Biochemist: A methionine on a helix sits at the heart of this site on ORF116, an uncharacterized protein from Acidianus filamentous virus 1. The binder is a nanobody.

The target sequence is: MGSYLLNGFSPAMLASGHSVVFFNQIPDVMLCGALTSDELVNAIGHKSTINLINRICQTNLKENRIQVMLQDGDEAFIVVVTERLEEGKVLSDEEITKMFEDGKIKIYYARVHSVV

The starting nanobody is: QVQLVESGGGLVQPGGSLRLSCAASGFTFSKNGMTWVRQAPGKGPEWIAVISKDGRSWRTDSTKGRFTISRDNAKNTLYLQMTSLKPEDTALYYCAKFTFDFRLLPYRGPGTQVTVSS

Predicted complex (target, then binder):
Amino acid sequence: MGSYLLNGFSPAMLASGHSVVFFNQIPDVMLCGALTSDELVNAIGHKSTINLINRICQTNLKENRIQVMLQDGDEAFIVVVTERLEEGKVLSDEEITKMFEDGKIKIYYARVHSVV
Amino acid sequence: QVQLVESGGGLVQPGGSLRLSCAASGFTFSKNGMTWVRQAPGKGPEWIAVISKDGRSWRTDSTKGRFTISRDNAKNTLYLQMTSLKPEDTALYYCAKFTFDFRLLPYRGPGTQVTVSS
């Protein structure tokens, strides 16, 4: 079982073509608790998102742009900007902070179950 | 076997203070994160604060900084200091070992009732 910190989810990330993923929206306080695990692999490559998380959770994560394939039994914590951004837009620290304050950043816990 | 026993609740006037305690046994308390959750009638559970094994803590904005989570690893005890209590804080408060497996959330003590009323 792998545990990942992500800034997005796509079905293309599923290793099995027959998977069920359960999503639960969680408060930021639960994300912060999850970051105390040594087993959590950061895969967020966007610096402003990392800076936001570090400020909220008092952590010292570094951006880490890697590809993740989610296997059966894997879990993920997904920090999502819920507002559609123009193509190529990179949020500044000020912009992402305002979006967080406006409730436009949501956090999901996901568990992957592969049927086959 | 994990056992968690909450205490310190009661009836209190608005503006009052309470300190909740949670006595833990059946696991290595100092190696585990802990959380306080409250549930008011007709509402879902609300995670109000989390504390890591090393004492870092986080709290929900809904309590507007009035509640402080803390722990004493030598006594296997978790605390919630509540101040400036309001009627909307009326709820059953329970502690839990921190987990994201929501099926395991019911593994907690009976909770301690906090009632804020004139």

How do they meet?

Structural biologist: Every structure and binding outcome here is computed, not measured. Numbering runs sequentially along each chain, with no antibody scheme. That methionine is the target's Met30, surrounded by the nanobody's framework Trp47 and its CDR3 residues Phe98, Phe100 and Phe102. From CDR2, Trp58 lies against the same helix, while CDR3's Asp101 forms a salt bridge with target Arg111. Each mutant is built on the best design so far, the incumbent, and compared with it.

Biochemist: What does W58M do in CDR2?

Structural biologist: It badly underperforms in silico. The tryptophan covers the target's Val29, Cys32, Gly33, Thr36 and Cys57, and hydrogen-bonds to the Cys57 backbone. Methionine offers neither a broad ring nor a side-chain donor, which probably matters, though this mutant cannot be placed reliably on the target.

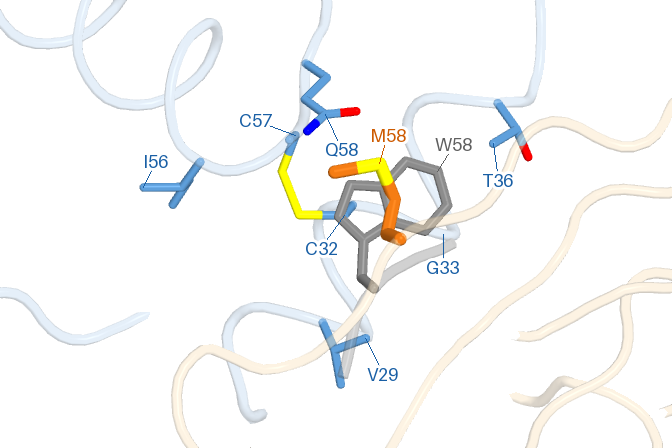
W58M near target Val29, Cys32, Thr36 and Cys57, with the old side chain gray, the new one orange and target residues blue. Only one of the repeated predictions is pictured each time, with dashes for its possible hydrogen bonds; the discussion ignores those that don't recur across predictions.

Biochemist: And R56S, in the same loop?

Structural biologist: This mutant is a poorer predicted binder. The nanobody's Arg56 only grazes target Thr36, Gln58 and Thr59, and with serine the binding arrangement becomes uncertain. Such light contacts don't explain the loss.

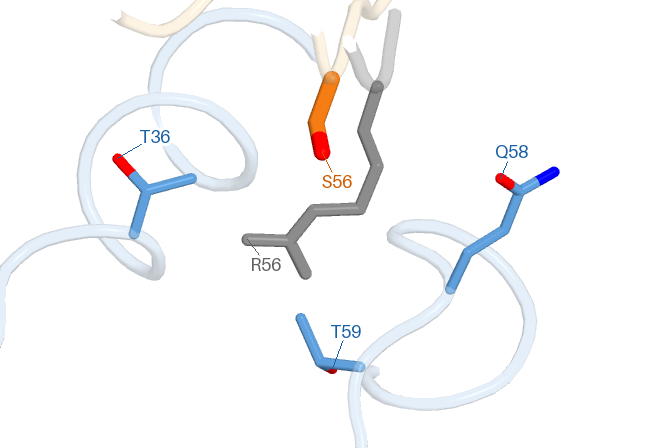
R56S beside target Thr36, Gln58 and Thr59.

Biochemist: What about W58N?

Structural biologist: The modelled interaction gets far weaker, and no trustworthy arrangement emerges. Asparagine can donate a hydrogen bond but cannot cover the target helix as an indole does. Together with methionine, it suggests that neither polarity nor hydrophobicity alone replaces the large ring.

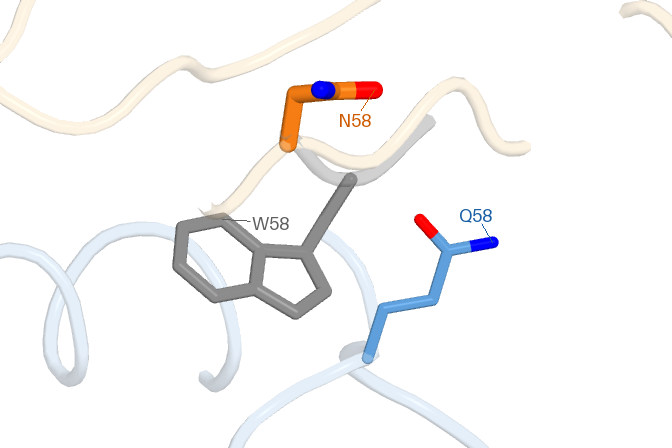
W58N near target Gln58, with the old binder laid onto the new pose.

Biochemist: How does R56K fare?

Structural biologist: Predicted binding is about unchanged, so the starting design remains the incumbent. Where arginine only brushes the surface, lysine rests against target Gln58 and hydrogen-bonds to its backbone. The nanobody's Phe100 also reaches target Ile26, yet these additions bring no clear advantage.

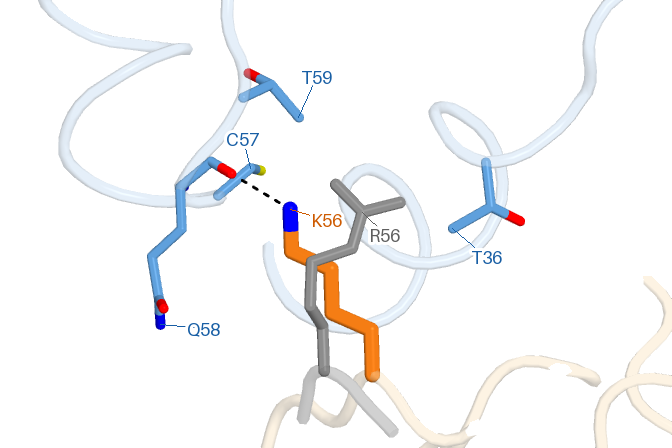
R56K with target Thr36, Cys57, Gln58 and Thr59.

Biochemist: What happens with F102E/R103N/P106E in CDR3?

Structural biologist: It outperforms the starting design in silico and becomes the incumbent. The nanobody's Phe102 leans on target Asn24 and Met30, whereas Glu102 hydrogen-bonds to Asn24 through its backbone and also bonds to target His113. Neither of the other mutated positions holds a steady contact, before or after. Elsewhere, the nanobody's Trp47 gains target Pro27, and its Phe100 gains target Ile26. A polar residue may suit these polar neighbors, but no single mutation can take the credit.

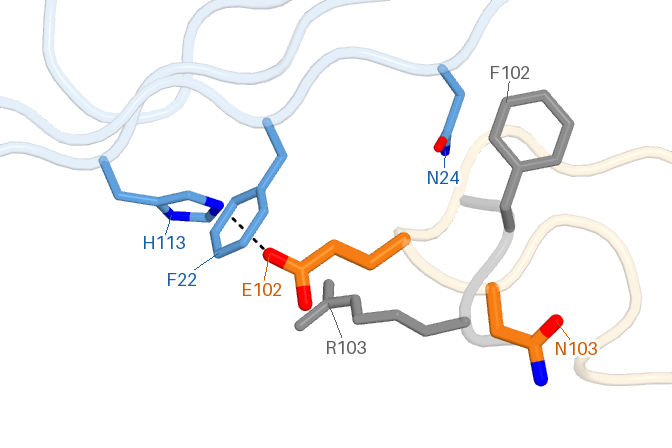
F102E/R103N near target Phe22, Asn24 and His113, with the old binder laid onto the new pose.

Biochemist: On that background, what does F100Y do?

Structural biologist: It is expected to reduce affinity, so phenylalanine stays. Either ring sits among the target's Ile26, Met30, Ala34, Phe77 and Tyr109, a largely hydrophobic pocket. Tyrosine adds hydrogen bonds to the Met30 and Ala34 backbones, while its own backbone switches partner from target Tyr109 to Asn24. The nanobody's Asp101 picks up target Tyr109 and the Arg111 salt bridge, but its Trp58 loses target Val29. Accommodating the hydroxyl may disturb the surrounding fit.

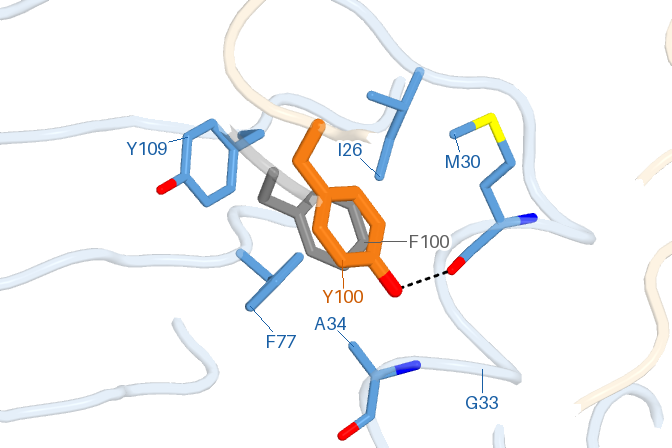
F100Y among target Ile26, Met30, Ala34, Phe77 and Tyr109.

Biochemist: And F98L, near the start of CDR3?

Structural biologist: The modelled interaction gets stronger, and Leu98 is carried forward. Phenylalanine touches the target helix at Met30, Gly33 and Ala34; leucine keeps only Met30. Meanwhile, the backbone of the nanobody's Phe100 gains a hydrogen bond to target Asn24. The smaller side chain perhaps lets the loop settle more comfortably.

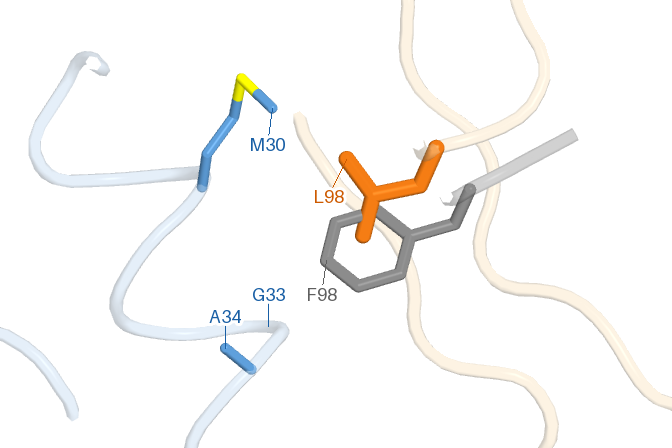
F98L against target Met30, Gly33 and Ala34.

Biochemist: What comes of the charge reversal K31D in CDR1?

Structural biologist: It ties with the incumbent in silico and is not kept. Neither side chain has a lasting contact with the target. Some contacts appear elsewhere, including nanobody Ser52 against target Thr36, without a net benefit.

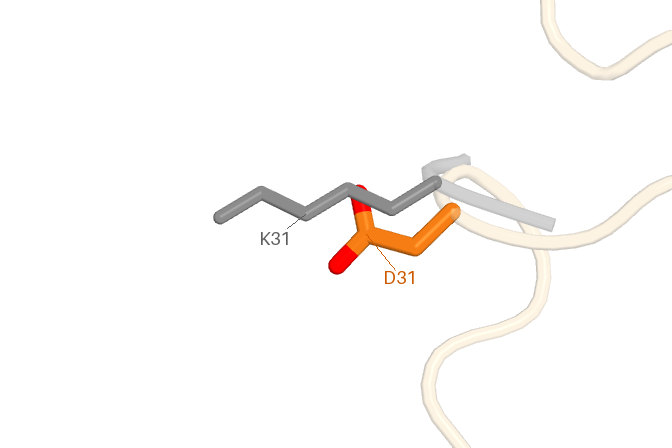
K31D, with no target residue close enough to be drawn.

Biochemist: What does F100Y do with Leu98 in the nanobody?

Structural biologist: Here it gives a slightly better predicted binder, the new incumbent. Tyrosine retains phenylalanine's pocket contacts and backbone bond to target Asn24, and adds a hydrogen bond to the target's Met30 backbone. Only nanobody position 98 distinguishes this from the earlier F100Y mutant, so leucine may leave the room that the hydroxyl needs.

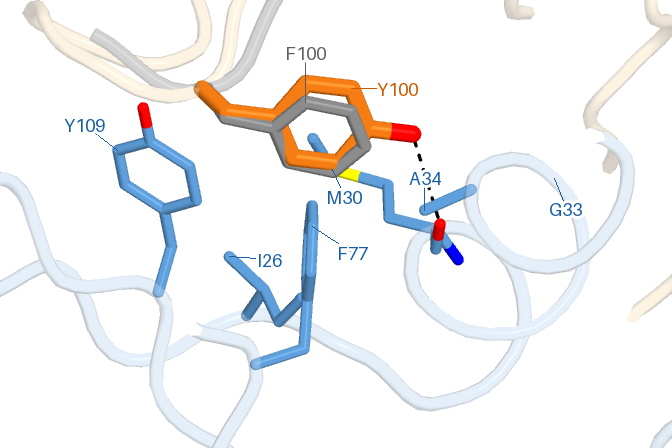
F100Y with target Ile26, Met30, Gly33, Ala34, Phe77 and Tyr109.

Biochemist: How about D54G/T99V/E102L, spanning CDR2 and CDR3?

Structural biologist: That combination underperforms in silico and is dropped. Nanobody position 54 has no stable contact either way, and position 99 still only skims target Met30. Leu102 keeps glutamate's backbone bond to target Asn24 and adds contact with target Phe22. The nanobody's Arg56 gains a bond to the target's Cys57 backbone, while its Asp101 leaves target Tyr109. This mutant alone cannot show which mutation is responsible.

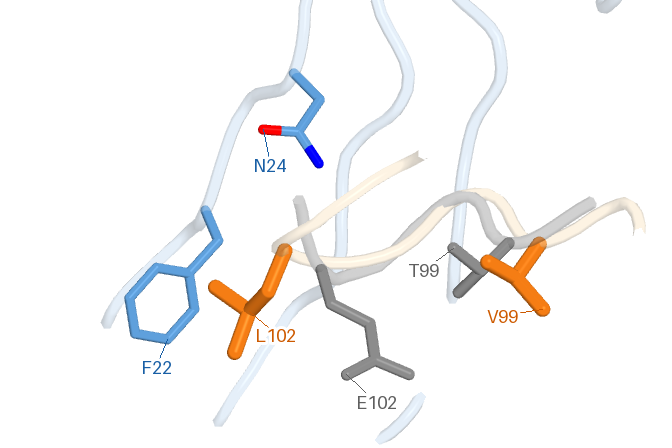
T99V/E102L with target Phe22 and Asn24.

Biochemist: And E102L by itself?

Structural biologist: It too is expected to reduce affinity, so Glu102 stays. Leucine again meets target Phe22 and keeps the backbone bond to Asn24. However, the nanobody's Tyr100 loses its own bond to Asn24, and its Asp101 loses target Tyr109. The new hydrophobic contact seems to come at the expense of the neighboring loop residues.

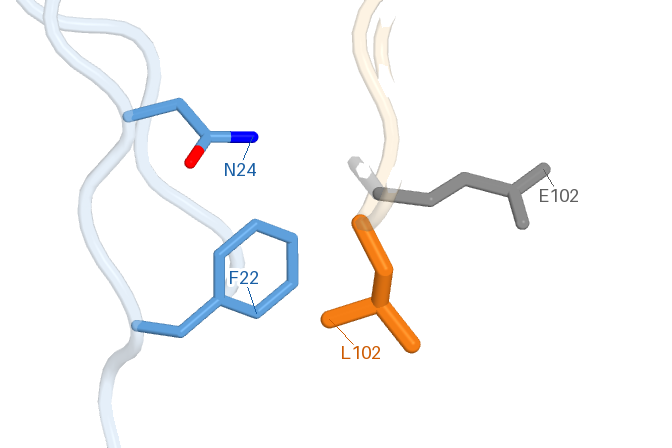
E102L beside target Phe22 and Asn24.

Biochemist: Next door in CDR3, what does D101P do?

Structural biologist: It makes a far poorer predicted binder. Aspartate lies against target Tyr109 and pairs with Arg111; proline instead touches target Met1 and makes a backbone hydrogen bond to Arg111. The nanobody's Tyr100 shifts from target Asn24 and Ile26 toward Gly33, Ser37 and Glu75, and its Trp58 loses packing against target Cys57. Proline restricts the backbone and lacks an amide hydrogen, so it plausibly reshapes the loop.

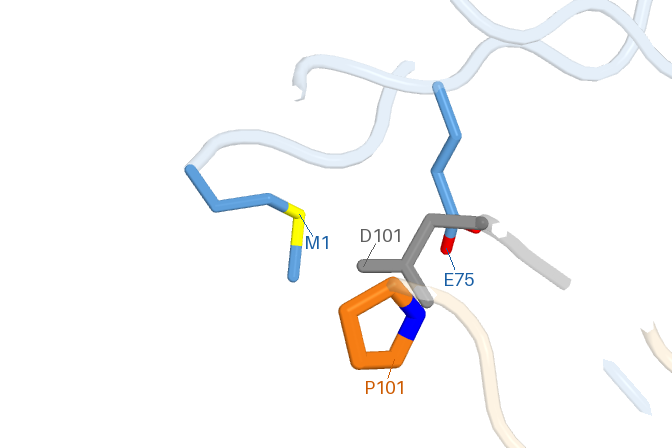
D101P near target Met1 and Glu75, with the old binder laid onto the new pose.

Biochemist: What about L105E, further along CDR3?

Structural biologist: The modelled interaction gets weaker. Neither leucine nor glutamate steadily engages the target. The nanobody's Leu98 gains target Gly33 and its Asp101 loses target Tyr109, hinting at an indirect effect on the loop, but the contacts give no firm explanation.

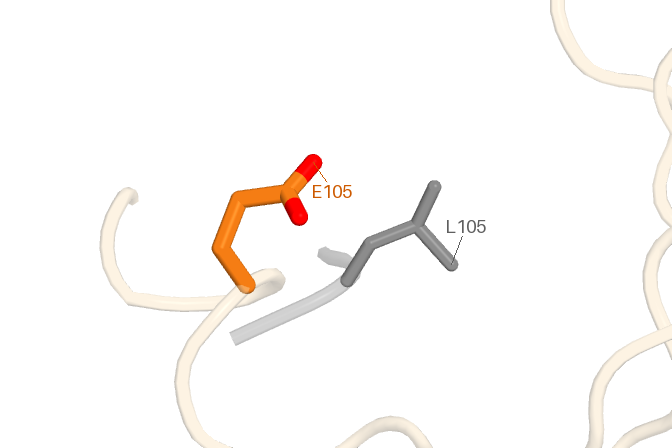
L105E, with the old binder laid onto the new pose and no target residue near enough to draw.

Biochemist: Back in CDR2, how does S52Y fare?

Structural biologist: It underperforms by a wide margin in silico. The small serine only just reaches target Thr36, and the tyrosine mutant has no dependable placement. A bulky ring may crowd this spot beside the helix.

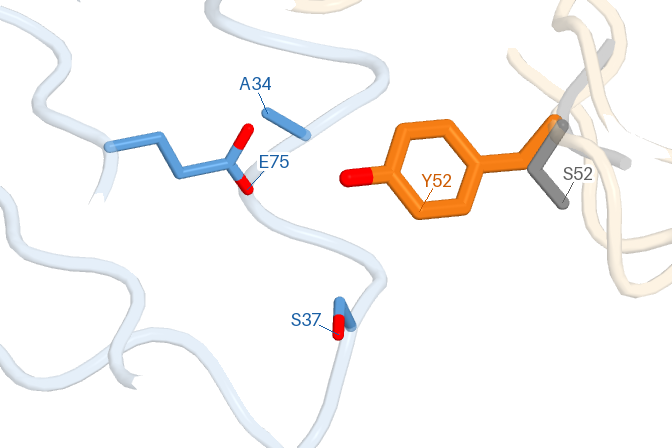
S52Y near target Ala34, Ser37 and Glu75, with the old binder laid onto the new pose.

Biochemist: And E106K in CDR3?

Structural biologist: This is expected to enhance affinity slightly, and Lys106 joins the incumbent. Neither residue makes a persistent target contact. Longer-range electrostatics or loop preferences could contribute, but the contacts don't account for the gain.

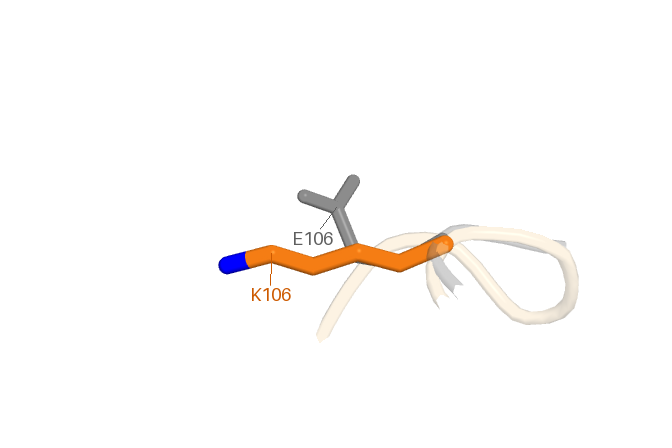
E106K, with no target residue within drawing distance.

Biochemist: With Lys106 in the nanobody, what does S52Y do?

Structural biologist: Again the modelled interaction gets far weaker. In place of serine's glancing contact, tyrosine now presses on target Cys32 and Gly33 and hydrogen-bonds to the Val29 and Gly33 backbones. But the nanobody's Trp47 and Val50 both lose target Met30, and its Trp58 gives up target Gly33 while gaining Asp28 and Ile56. The ring apparently wins its contacts by displacing more valuable ones.

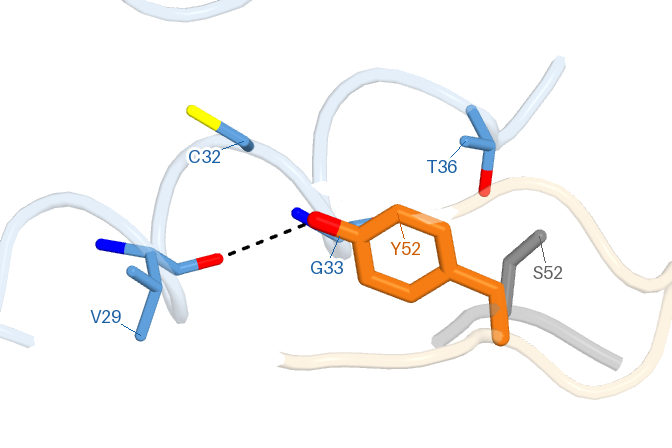
S52Y against target Val29, Cys32, Gly33 and Thr36.

Biochemist: What happens with the reversion Y100F?

Structural biologist: Predicted binding stays about level, and the incumbent keeps tyrosine. Phenylalanine holds most of the pocket but loses target Ile26 and the bond to Met30, and its backbone bonds to target Tyr109 instead of Asn24. The nanobody's Asp101 takes up a backbone bond to Asn24, losing target Tyr109 and the Arg111 salt bridge. The hydroxyl's advantage therefore looks marginal.

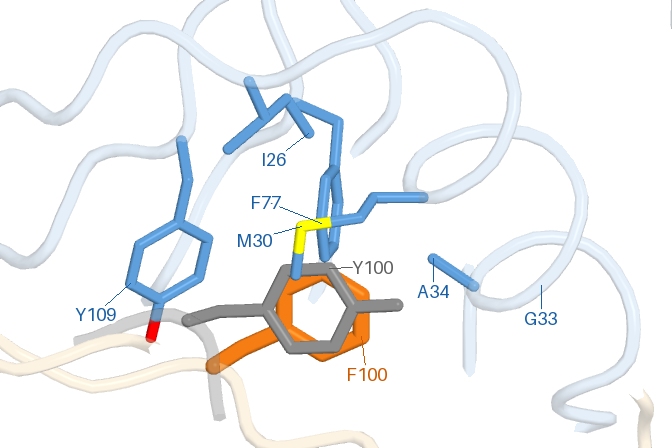
Y100F among target Ile26, Met30, Ala34, Phe77 and Tyr109.

Biochemist: And D101Y?

Structural biologist: It performs much like the incumbent in silico, so aspartate stays. Tyrosine gives up the salt bridge but spreads over target Phe22, Tyr109, Arg111 and His113, hydrogen-bonding to the histidine. Aromatic packing can apparently replace the charge pair, which suggests that proline's problem is mainly its backbone.

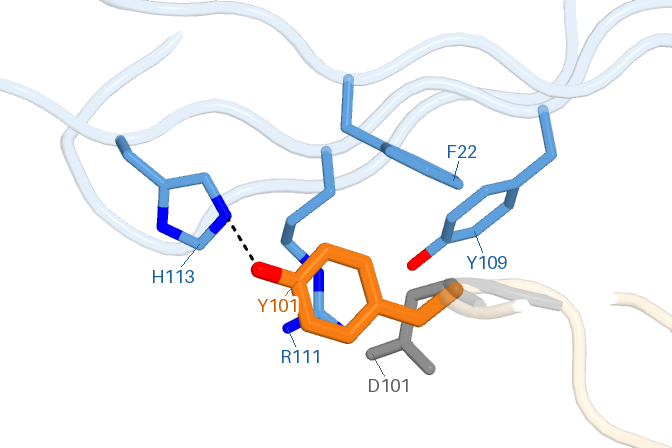
D101Y with target Phe22, Tyr109, Arg111 and His113.

Biochemist: What does R56N do?

Structural biologist: Expected affinity hardly moves, and arginine is retained. Arginine lightly brushes target Thr36, Cys57 and Gln58, and asparagine only Thr36. Since both lysine and asparagine are tolerated, lost positive charge alone is unlikely to explain the serine result.

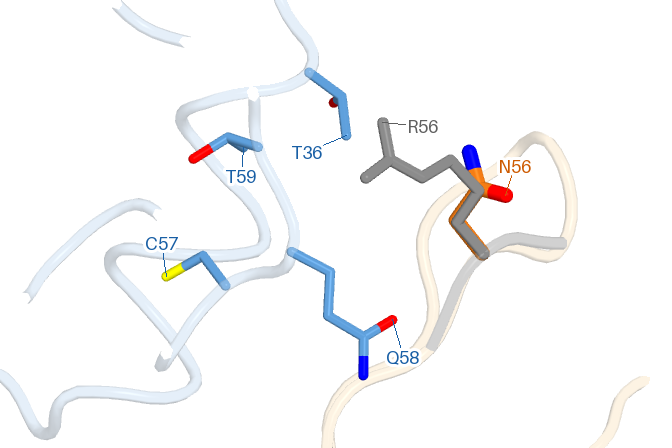
R56N beside target Thr36, Cys57, Gln58 and Thr59.

Biochemist: Which design comes out best overall?

Structural biologist: The one carrying F98L/F100Y/F102E/R103N/P106K. It is a far better predicted binder than the starting nanobody, with a confidently modelled interface.

Its sequence is: QVQLVESGGGLVQPGGSLRLSCAASGFTFSKNGMTWVRQAPGKGPEWIAVISKDGRSWRTDSTKGRFTISRDNAKNTLYLQMTSLKPEDTALYYCAKLTYDENLLKYRGPGTQVTVSS

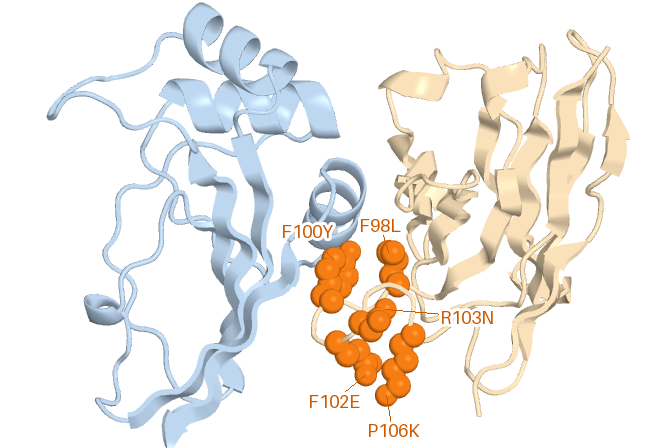
The whole final complex, with the target pale blue, the binder pale orange and side chains that differ from the start as orange spheres.

Biochemist: So what does this target want from a binder?

Structural biologist: The predictions favor hydrophobic cover around the target's Met30, supplied by the nanobody's Trp47, Val50, Leu98, Tyr100 and Leu104. They favor tryptophan at binder position 58, spanning the helix and bonding to the target's Cys57 backbone. In CDR3, leucine is preferred to phenylalanine at 98, and an aromatic ring at 100 fills the pocket by target Phe77 and Tyr109, with tyrosine competitive only once Leu98 is present. Binder position 101 can meet target Arg111 with either aspartate or tyrosine. At 102, glutamate is preferred to leucine, with the loop's backbone bonding to target Asn24.

On the nanobody, the predictions argue against shrinking Trp58, and against a bulky ring at 52, proline at 101, serine at 56 and glutamate at 105. They also caution against judging a side chain by its new contacts alone, since its neighbors may lose theirs.